# Fitting a minibinder to a ferredoxin

How does a protein grip a surface where greasy side chains, charges of both signs and exposed backbone lie side by side? Covering the nonpolar parts releases water, but every polar group buried along with them needs a new partner. That was the problem posed by a site on a ferredoxin from Lactobacillales.

The target's sequence was: MPKFYTKVDQEKCIACGLCQIKAPQIYEYTEDGLAYNLIDQNTGQMPLPDALISEFKLAYTACPTNAILRKSEPFNASPSIITNN

The starting design, a three-helix minibinder of 92 residues, was: PNWEKFADAISKYNAYKNGEFDEDDEDELEEIAKILGEEAPEFFEEILKRLDRRLEKATSKEQIEKIKKIKSKAKDFFKDILDFVRKILKKQ

Backbone model:
Amino acid sequence: MPKFYTKVDQEKCIACGLCQIKAPQIYEYTEDGLAYNLIDQNTGQMPLPDALISEFKLAYTACPTNAILRKSEPFNASPSIITNN
Amino acid sequence: PNWEKFADAISKYNAYKNGEFDEDDEDELEEIAKILGEEAPEFFEEILKRLDRRLEKATSKEQIEKIKKIKSKAKDFFKDILDFVRKILKKQ
Repeated sequence: MPKFYTKVDQEKCIACGLCQIKAPQIYEYTEDGLAYNLIDQNTGQMPLPDALISEFKLAYTACPTNAILRKSEPFNASPSIITNN
Repeated sequence: PNWEKFADAISKYNAYKNGEFDEDDEDELEEIAKILGEEAPEFFEEILKRLDRRLEKATSKEQIEKIKKIKSKAKDFFKDILDFVRKILKKQ
């Protein structure tokens, strides 16, 4: 059974917000407007629910800088960086 | 701002760039170009503002150069959008 894992490479993200518009159940913004995968706090370690795969694909194609990453296996673990004050 | 409308247009623009779009569909290309031309200036002003806020918070030379590269990519993307709009709407 194929699995989709996703995270945002925030170094490539231009803070455009398009991915949240296309996939509001997957992506949200940090305080600085950078996208992140809200489901797993941008770790890429939880598979996308099957019901969300269609909106994931829409967000993936709308990202102008290819900042949305996709794998068929979990990403290597590192704590995701979420904006602090 | 009509972010949803702009996002839809960007998805179709990306498909066009990748050769996944019917090149003979002039009406759809004109609609895409019209939407992009109407929405892009406000959209990019907001993107650049967000990037400038990150630049203000950056504390190392490495961070500053990274953000400047992202800002340059955003400007290149905006230029590509405007070039597409001019090409399609001036094609007549």

Every structure and binding outcome here was predicted, with no experimental measurement behind it. A script chose the swaps, all in the binder, and each candidate was built on the best design so far and compared with it.

## The nonpolar patch and its rim

Binding was first evaluated for p.Phe6Arg + p.Phe77Trp, which neither helped nor hurt in the prediction. On helix 3, binder Phe77 had rested on target Pro64, and the broader tryptophan also reached target Ile14 and Thr65. On helix 1, Phe6 had grazed target Leu18, whereas arginine found no lasting partner, and binder Asp8 lost its salt bridge to target Lys22. Gains and losses may have cancelled, and the starting design stayed.

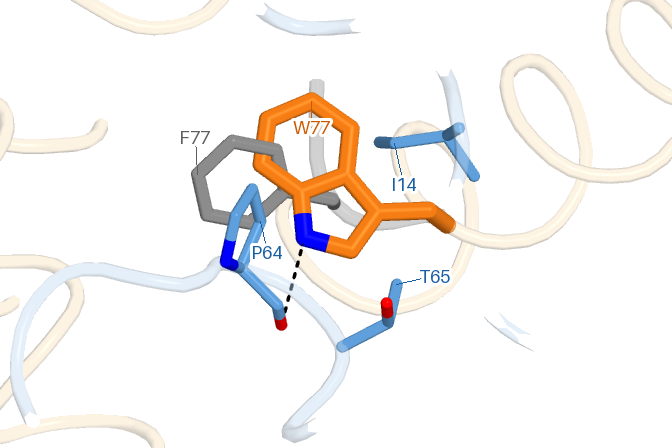
Here is p.Phe77Trp, with the old side chain in gray, the new one in orange, and target Ile14, Pro64 and Thr65 in blue. Throughout, dashed lines are the polar contacts of just the one model drawn; only those that persist from model to model count as bonds in the text.

With p.Glu4Asn + p.Ala74Val, the binder was expected to bind about as tightly as before. Glu4, on helix 1, had leaned on target Ile21, while the shorter asparagine only brushed Ile21 and Lys22. On helix 3, valine met target Ile14 just as alanine had, so its added bulk found no new partner. Neither swap was kept.

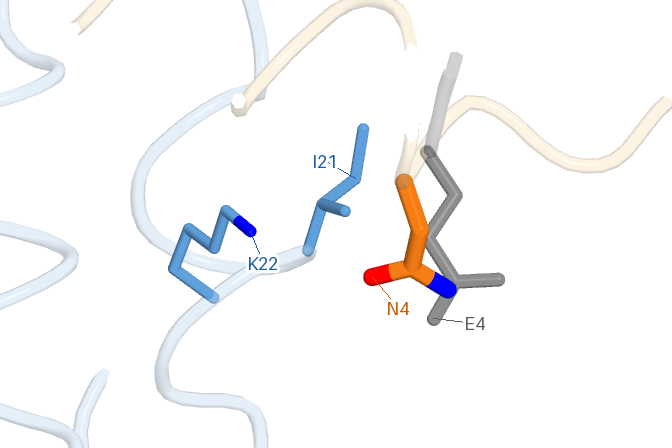
The swap p.Glu4Asn is shown beside target Ile21 and Lys22.

## Target Asp32 and the nearby loops

The predicted effect of p.Leu51Ala + p.Lys66Arg on binding was favorable. On helix 3, Lys66 had formed a salt bridge with target Glu11, and arginine paired with target Asp32 instead. Trimming Leu51, on helix 2, removed only a faint touch on target Ile14. Elsewhere, binder Ile10, Ser11 and Asn14 gained contacts along the target's Thr61 to Pro64 stretch, while helix 2 gave some up. The binder may have settled into a better position, though neither swap could be credited alone. Both were carried forward.

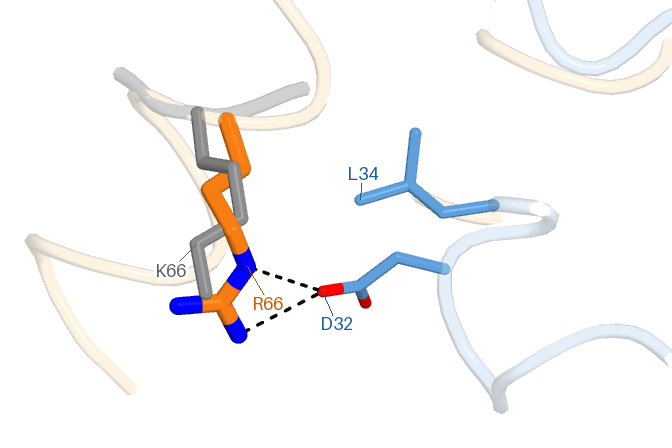
Target Asp32 and Leu34 are drawn with p.Lys66Arg, the old binder laid onto the new pose.

The modelled affinity of the p.Ser11Glu + p.Gln63Leu variant probably stayed level with the best design so far. Ser11, on helix 1, had hydrogen-bonded to target Thr61 and the backbone of Ala62, but glutamate merely skimmed Thr61. On helix 3, leucine gave up Gln63's hydrogen bond to target Asp32 and lay against Glu31 and Asp32. A new salt bridge from binder Glu4 to target Lys22 may have helped offset the losses. The pair was set aside.

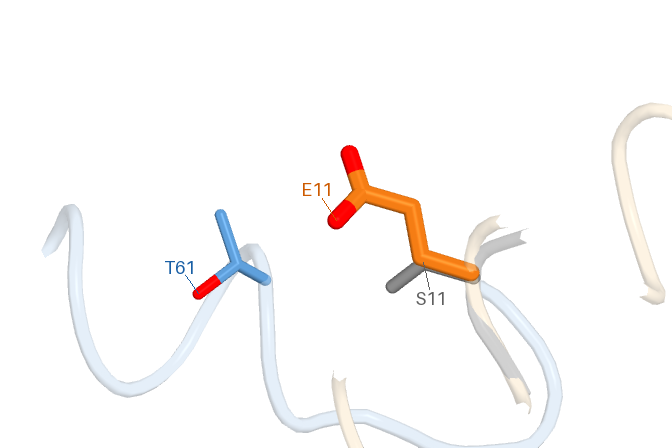
This view shows p.Ser11Glu at target Thr61, with the old binder overlaid on the new pose.

Carrying p.Gln63Arg + p.Lys73Arg, the binder was predicted to bind the target more readily. Arg63 replaced a neutral hydrogen bond with salt bridges to target Glu31 and Asp32. Further along helix 3, Lys73 had bonded to the backbone of target Glu11 and Cys13, and arginine extended that hold to Gln10. Arginine's flat, charged tip donates hydrogen bonds in several directions, which plausibly suited both the carboxylates and the loop's carbonyls. Both swaps were kept.

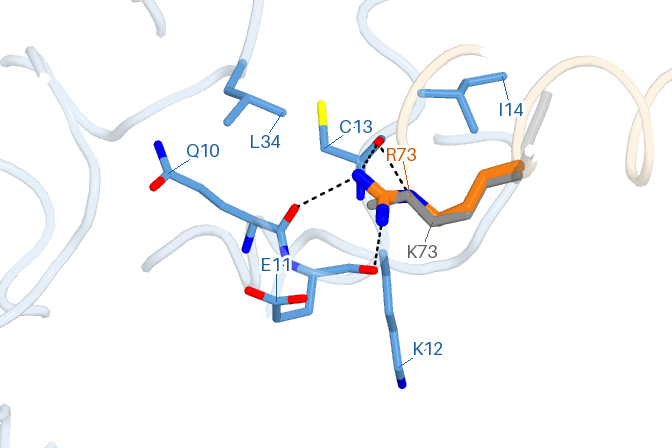
The swap p.Lys73Arg appears with the target loop from Gln10 to Ile14.

Following p.Glu62Thr + p.Ile70Met, the modelled complex showed essentially unchanged binding. Both positions lay on helix 3, where threonine lost only Glu62's glancing contact with target Asn85. Ile70 had covered target Ile14 and Leu34, and methionine covered Ile14 and Ala15. That looked like an even trade of nonpolar surface, and the candidate was not adopted.

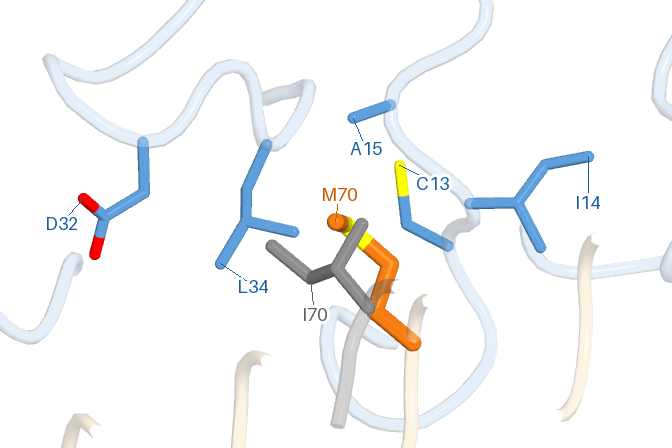
Here p.Ile70Met is seen among target residues including Ile14, Ala15 and Leu34.

Binding was next evaluated for p.Arg66Ala, which hurt it in the prediction. Binder Arg66 had paired with target Asp32 while lying against Leu34 and Ile82. Alanine held none of these, and binder Arg63 also stopped packing against Asp32. Because this swap came alone, it tied the loss to the side chain at position 66, presumably through both charge and reach. The arginine stayed.

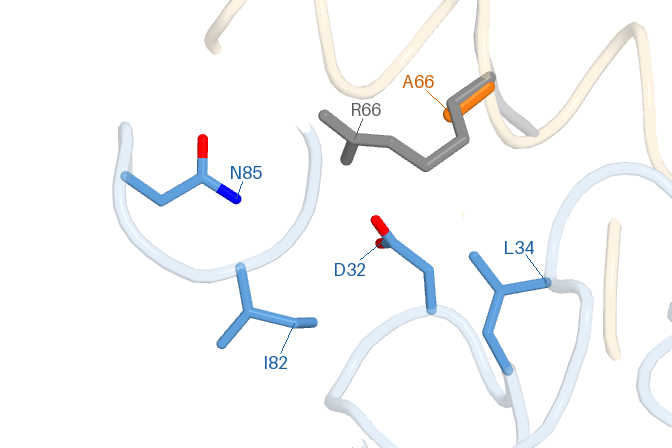
Target Asp32, Leu34, Ile82 and Asn85 are shown around p.Arg66Ala.

## Along the binder's first and third helices

With p.Asn14Met + p.Arg73Val, the binder was expected to bind far less tightly. Binder Asn14, on helix 1, had hydrogen-bonded to the backbone of target Thr61 and Cys63, and methionine simply leaned on Pro64. Val73 touched target Ile14 but gave up all of the arginine's backbone bonds. Neither new side chain could donate a hydrogen bond, which likely left target backbone groups without partners. Both swaps were dropped, their separate costs unknown.

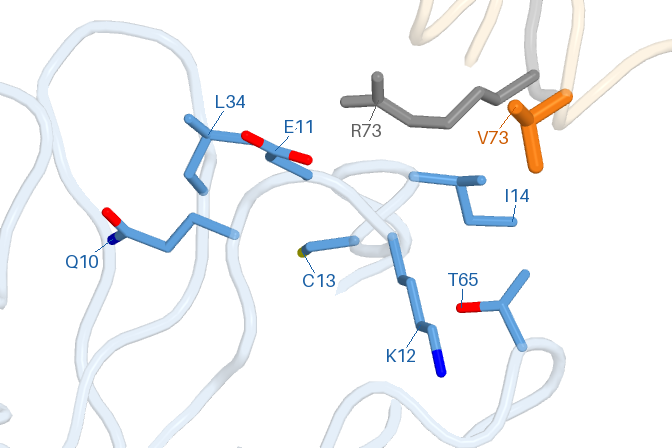
The swap p.Arg73Val is drawn with target Gln10 to Ile14, Leu34 and Thr65.

The computed effect of p.Ala7Val was neutral. Ala7, on helix 1, had only lightly touched target Leu18, Lys22 and Ala62. Valine sat more firmly against Leu18 and Ala62, but binder Asp8 lost its salt bridge to target Lys22, and binder Trp3 slipped off target Ile21. Filling this space apparently cost as much as it gained, so alanine remained.

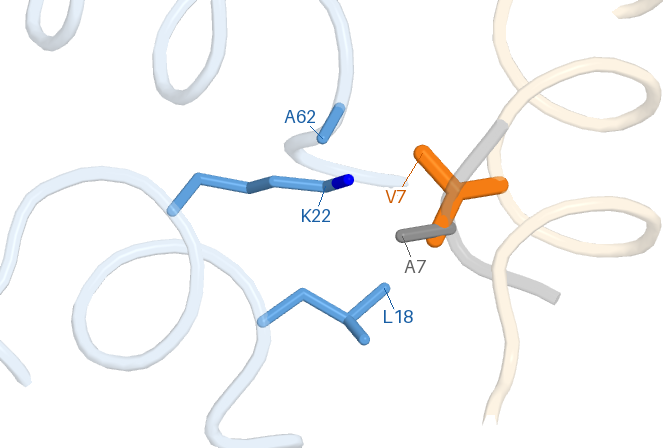
This is p.Ala7Val beside target Leu18, Lys22 and Ala62.

The predicted affinity of the p.Glu4His + p.Phe44Val variant rose far above the best design so far. Histidine kept Glu4's contact with target Ile21 but lost its salt bridge to Lys22. Position 44, on helix 2, made no stable contact with the target before or after. Binder Ile47 and Ile70 did gain packing against target Ile14 and Ala15, respectively, so the helices may have shifted, but the contacts did not explain so large a gain. Both swaps went forward.

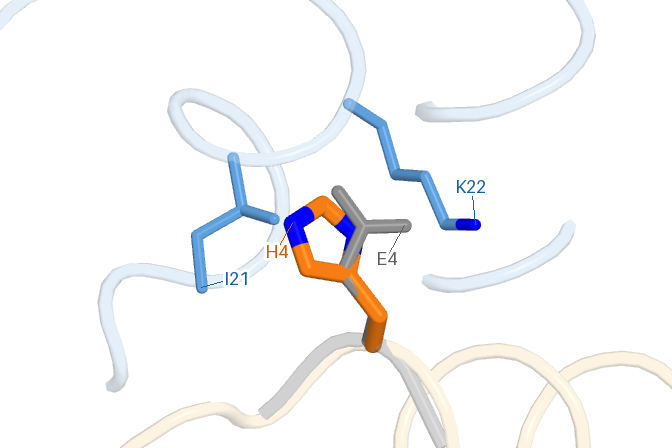
Target Ile21 and Lys22 are drawn next to p.Glu4His.

Given p.Lys90Tyr, the binder was predicted to bind the target more readily. This position sat near the end of helix 3, where neither lysine nor tyrosine engaged the target. An effect on the binder's own fold was conceivable, but the contacts offered no explanation. The tyrosine was kept.

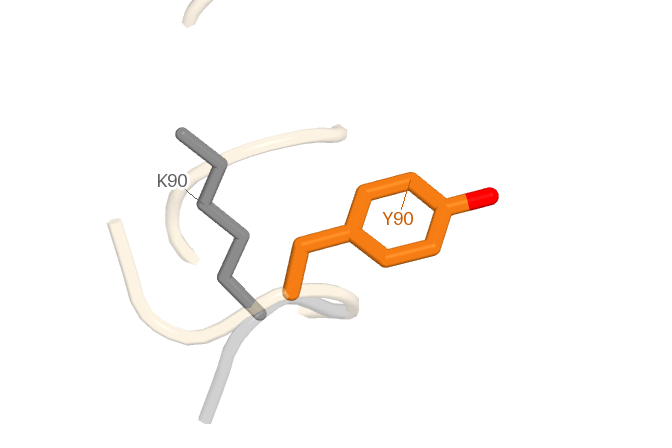
The swap p.Lys90Tyr is shown with no target residue near enough to draw.

Following p.Ala7Trp + p.Arg73Leu, the modelled complex showed severely impaired binding. Where Ala7 had met target Leu18, tryptophan spread onto Ile21 and Lys22 as well, and binder Asp8 lost its salt bridge. Leu73 still rested on target Lys12 but could not bond to the loop's backbone. Another steep fall with a nonpolar residue at 73 pointed to those bonds, although tryptophan may have shared the blame. The candidate was discarded.

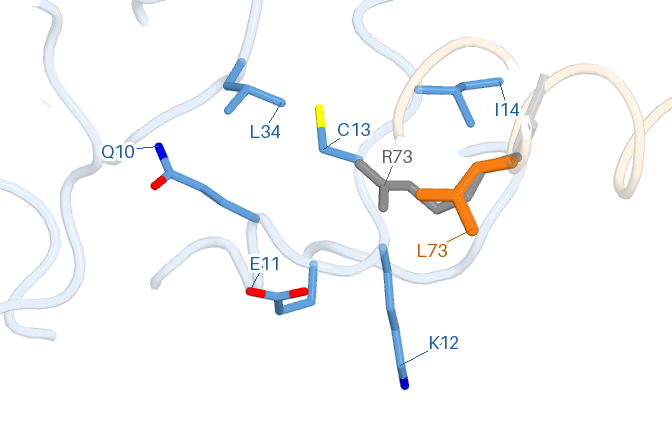
Here p.Arg73Leu appears with target Gln10 to Ile14 and Leu34.

Binding was then evaluated for p.Ala7Phe + p.Asp8Ser, which weakened it in the prediction. Phenylalanine added target Lys22 to alanine's contact with Leu18, while serine abandoned the salt bridge to that lysine. One helical turn away, binder Ser11 lost its hydrogen bonds to target Thr61 and Ala62. The ring may have crowded helix 1, or the missing charge may have mattered. Neither swap was retained.

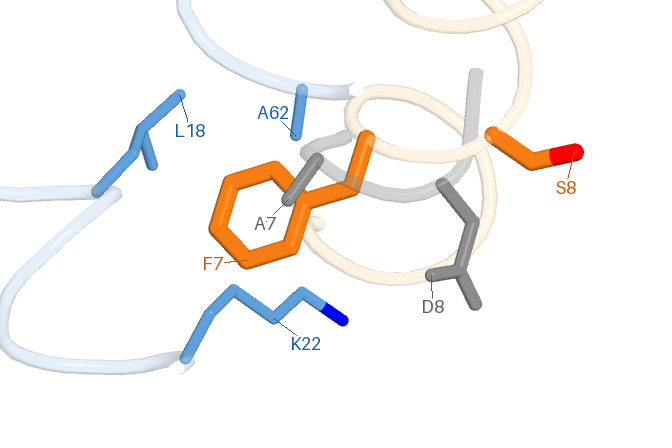
The pair p.Ala7Phe + p.Asp8Ser is shown with target Leu18, Lys22 and Ala62.

With p.Ala7Arg + p.Ile10Val, the binder was expected to bind much less tightly. Arg7 left alanine's contact with target Leu18 and put a positive charge beside target Lys22. Ile10 had spanned target Ala62 and Pro64, whereas valine reached only Pro64. Binder Asp8 and Ser11 again lost their polar links. Repulsion and thinner packing could both have contributed, and the pair was rejected.

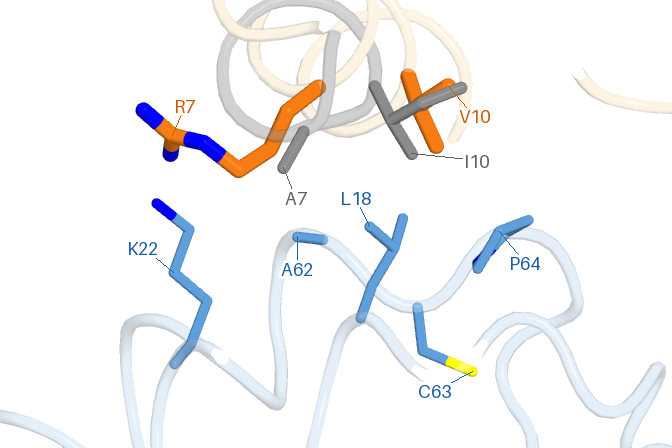
Target Leu18, Lys22 and Ala62 to Pro64 accompany p.Ala7Arg + p.Ile10Val.

## The target's acidic loop and tail

The predicted effect of p.Arg66Gln + p.Ala74Val was detrimental. Gln66 stayed against target Leu34 but reduced the salt bridge with Asp32 to a neutral hydrogen bond. Val74 firmed up alanine's light touch on target Ile14, while binder Ile47 lost hold of that residue. Since valine at 74 had been tolerated in an earlier pair, the lost charge seemed the likelier cause. The best design so far stood.

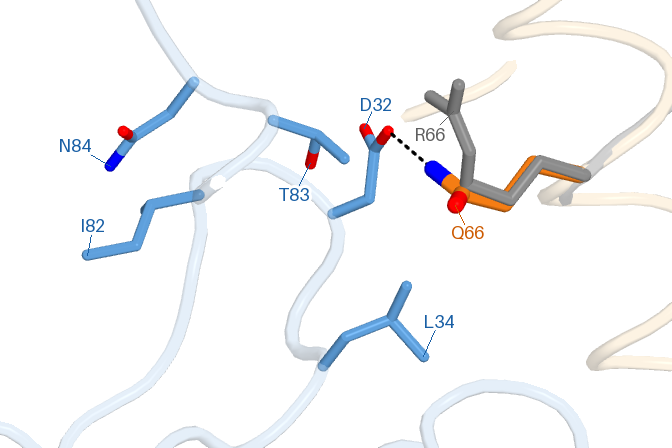
The swap p.Arg66Gln is seen with target Asp32, Leu34 and Ile82 to Asn84.

The computed affinity of the p.Arg50Lys + p.Arg54Ala variant probably sank below the best design so far. On helix 2, Arg50 had only grazed target Ala15 and Cys16, and lysine made no lasting contact. Arg54 had hydrogen-bonded to the backbone of target Glu31 and Asp32, whereas alanine scarcely reached Asp32. Position 54 thus seemed to have more to lose, and both arginines stayed.

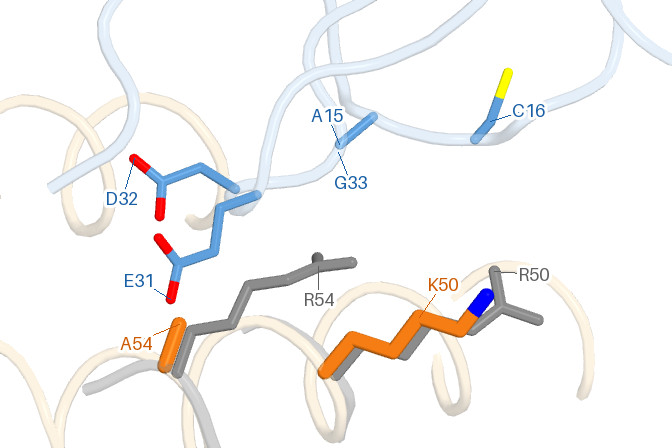
This view shows p.Arg50Lys + p.Arg54Ala with target Ala15, Cys16 and Glu31 to Gly33.

Bearing p.Glu62Lys + p.Asp83Ser, the binder was predicted to bind the target much as before. Neither helix 3 position held the target with its old or new side chain, which may be why the altered charges mattered little. Binder Arg66 gained a hydrogen bond to the backbone of target Thr83, without evident benefit. The swaps were left out.

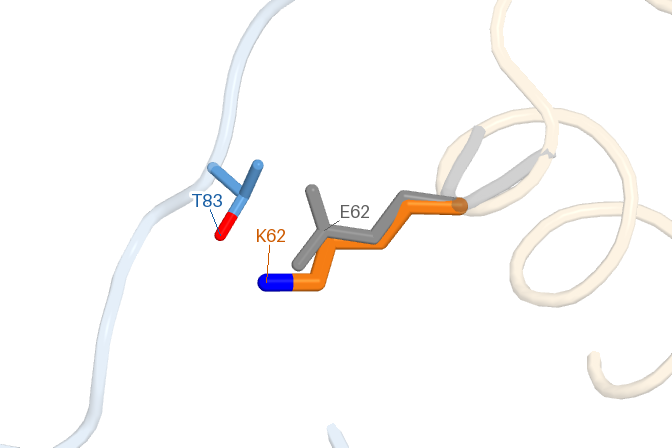
Target Thr83 is drawn near p.Glu62Lys.

Following p.Arg54Leu + p.Ile67Tyr, the modelled complex showed impaired binding. Leu54 still lay against target Asp32 but lost the arginine's backbone hydrogen bonds. On helix 3, tyrosine kept Ile67's packing against Asp32 and added a hydrogen bond to it. Together with the alanine candidate, this suggested that packing could not replace hydrogen bonding at 54, though that position was never changed alone. Neither swap was kept.

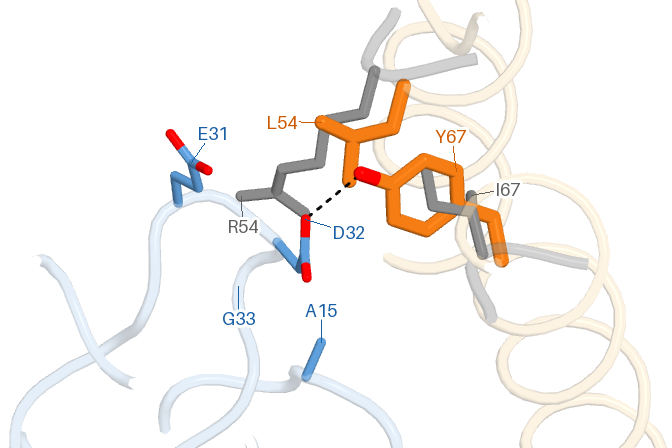
The pair p.Arg54Leu + p.Ile67Tyr appears with target Ala15 and Glu31 to Gly33.

## The whole interface

The best design overall carried p.Glu4His + p.Phe44Val + p.Leu51Ala + p.Gln63Arg + p.Lys66Arg + p.Lys73Arg + p.Lys90Tyr. It was predicted to bind far better than the starting design, and its interface was modelled with confidence.

Its sequence was: PNWHKFADAISKYNAYKNGEFDEDDEDELEEIAKILGEEAPEFVEEILKRADRRLEKATSKERIERIKKIKSRAKDFFKDILDFVRKILYKQ

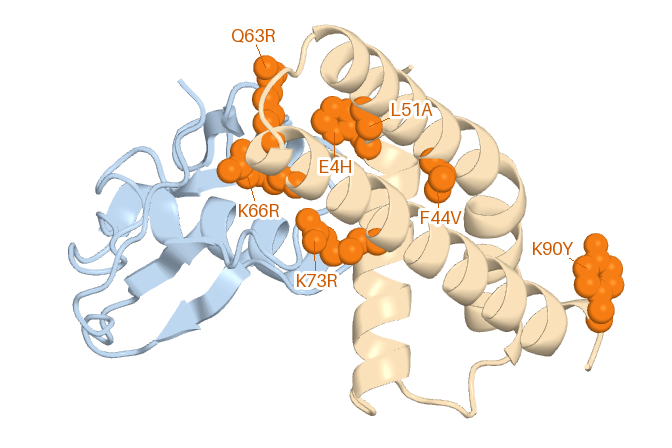
The whole complex is shown with the target in pale blue, the binder in pale orange, and side chains that differ from the start as orange spheres.

So what did this target want? The predictions favored a nonpolar center, with binder Trp3, Ile10, Phe43, Ile47, Ile70 and Phe77 covering target Ile14, Cys16, Leu18, Ile21 and Pro64. Around it they favored hydrogen-bond donors: arginines at binder positions 54, 63 and 66 for the target's acidic Glu31 and Asp32 loop, and arginine at 73 for the target backbone from Gln10 to Cys13. Of these, only Arg66 was tested alone. On helix 1, binder Ser11 and Asn14 bonded to target Thr61 through Cys63, and an acid at position 8 met target Lys22. Binder Tyr90 and the His4 and Val44 pair were also favored, for reasons the contacts left open.

The predictions favored keeping binder position 7 small, as alanine or valine. They went against removing the positive charge at 66, and against candidates with nonpolar residues at 54 or 73, or an aromatic ring or arginine at 7. Added packing was generally a poor exchange when it cost the arginines their bonds to this target's loops.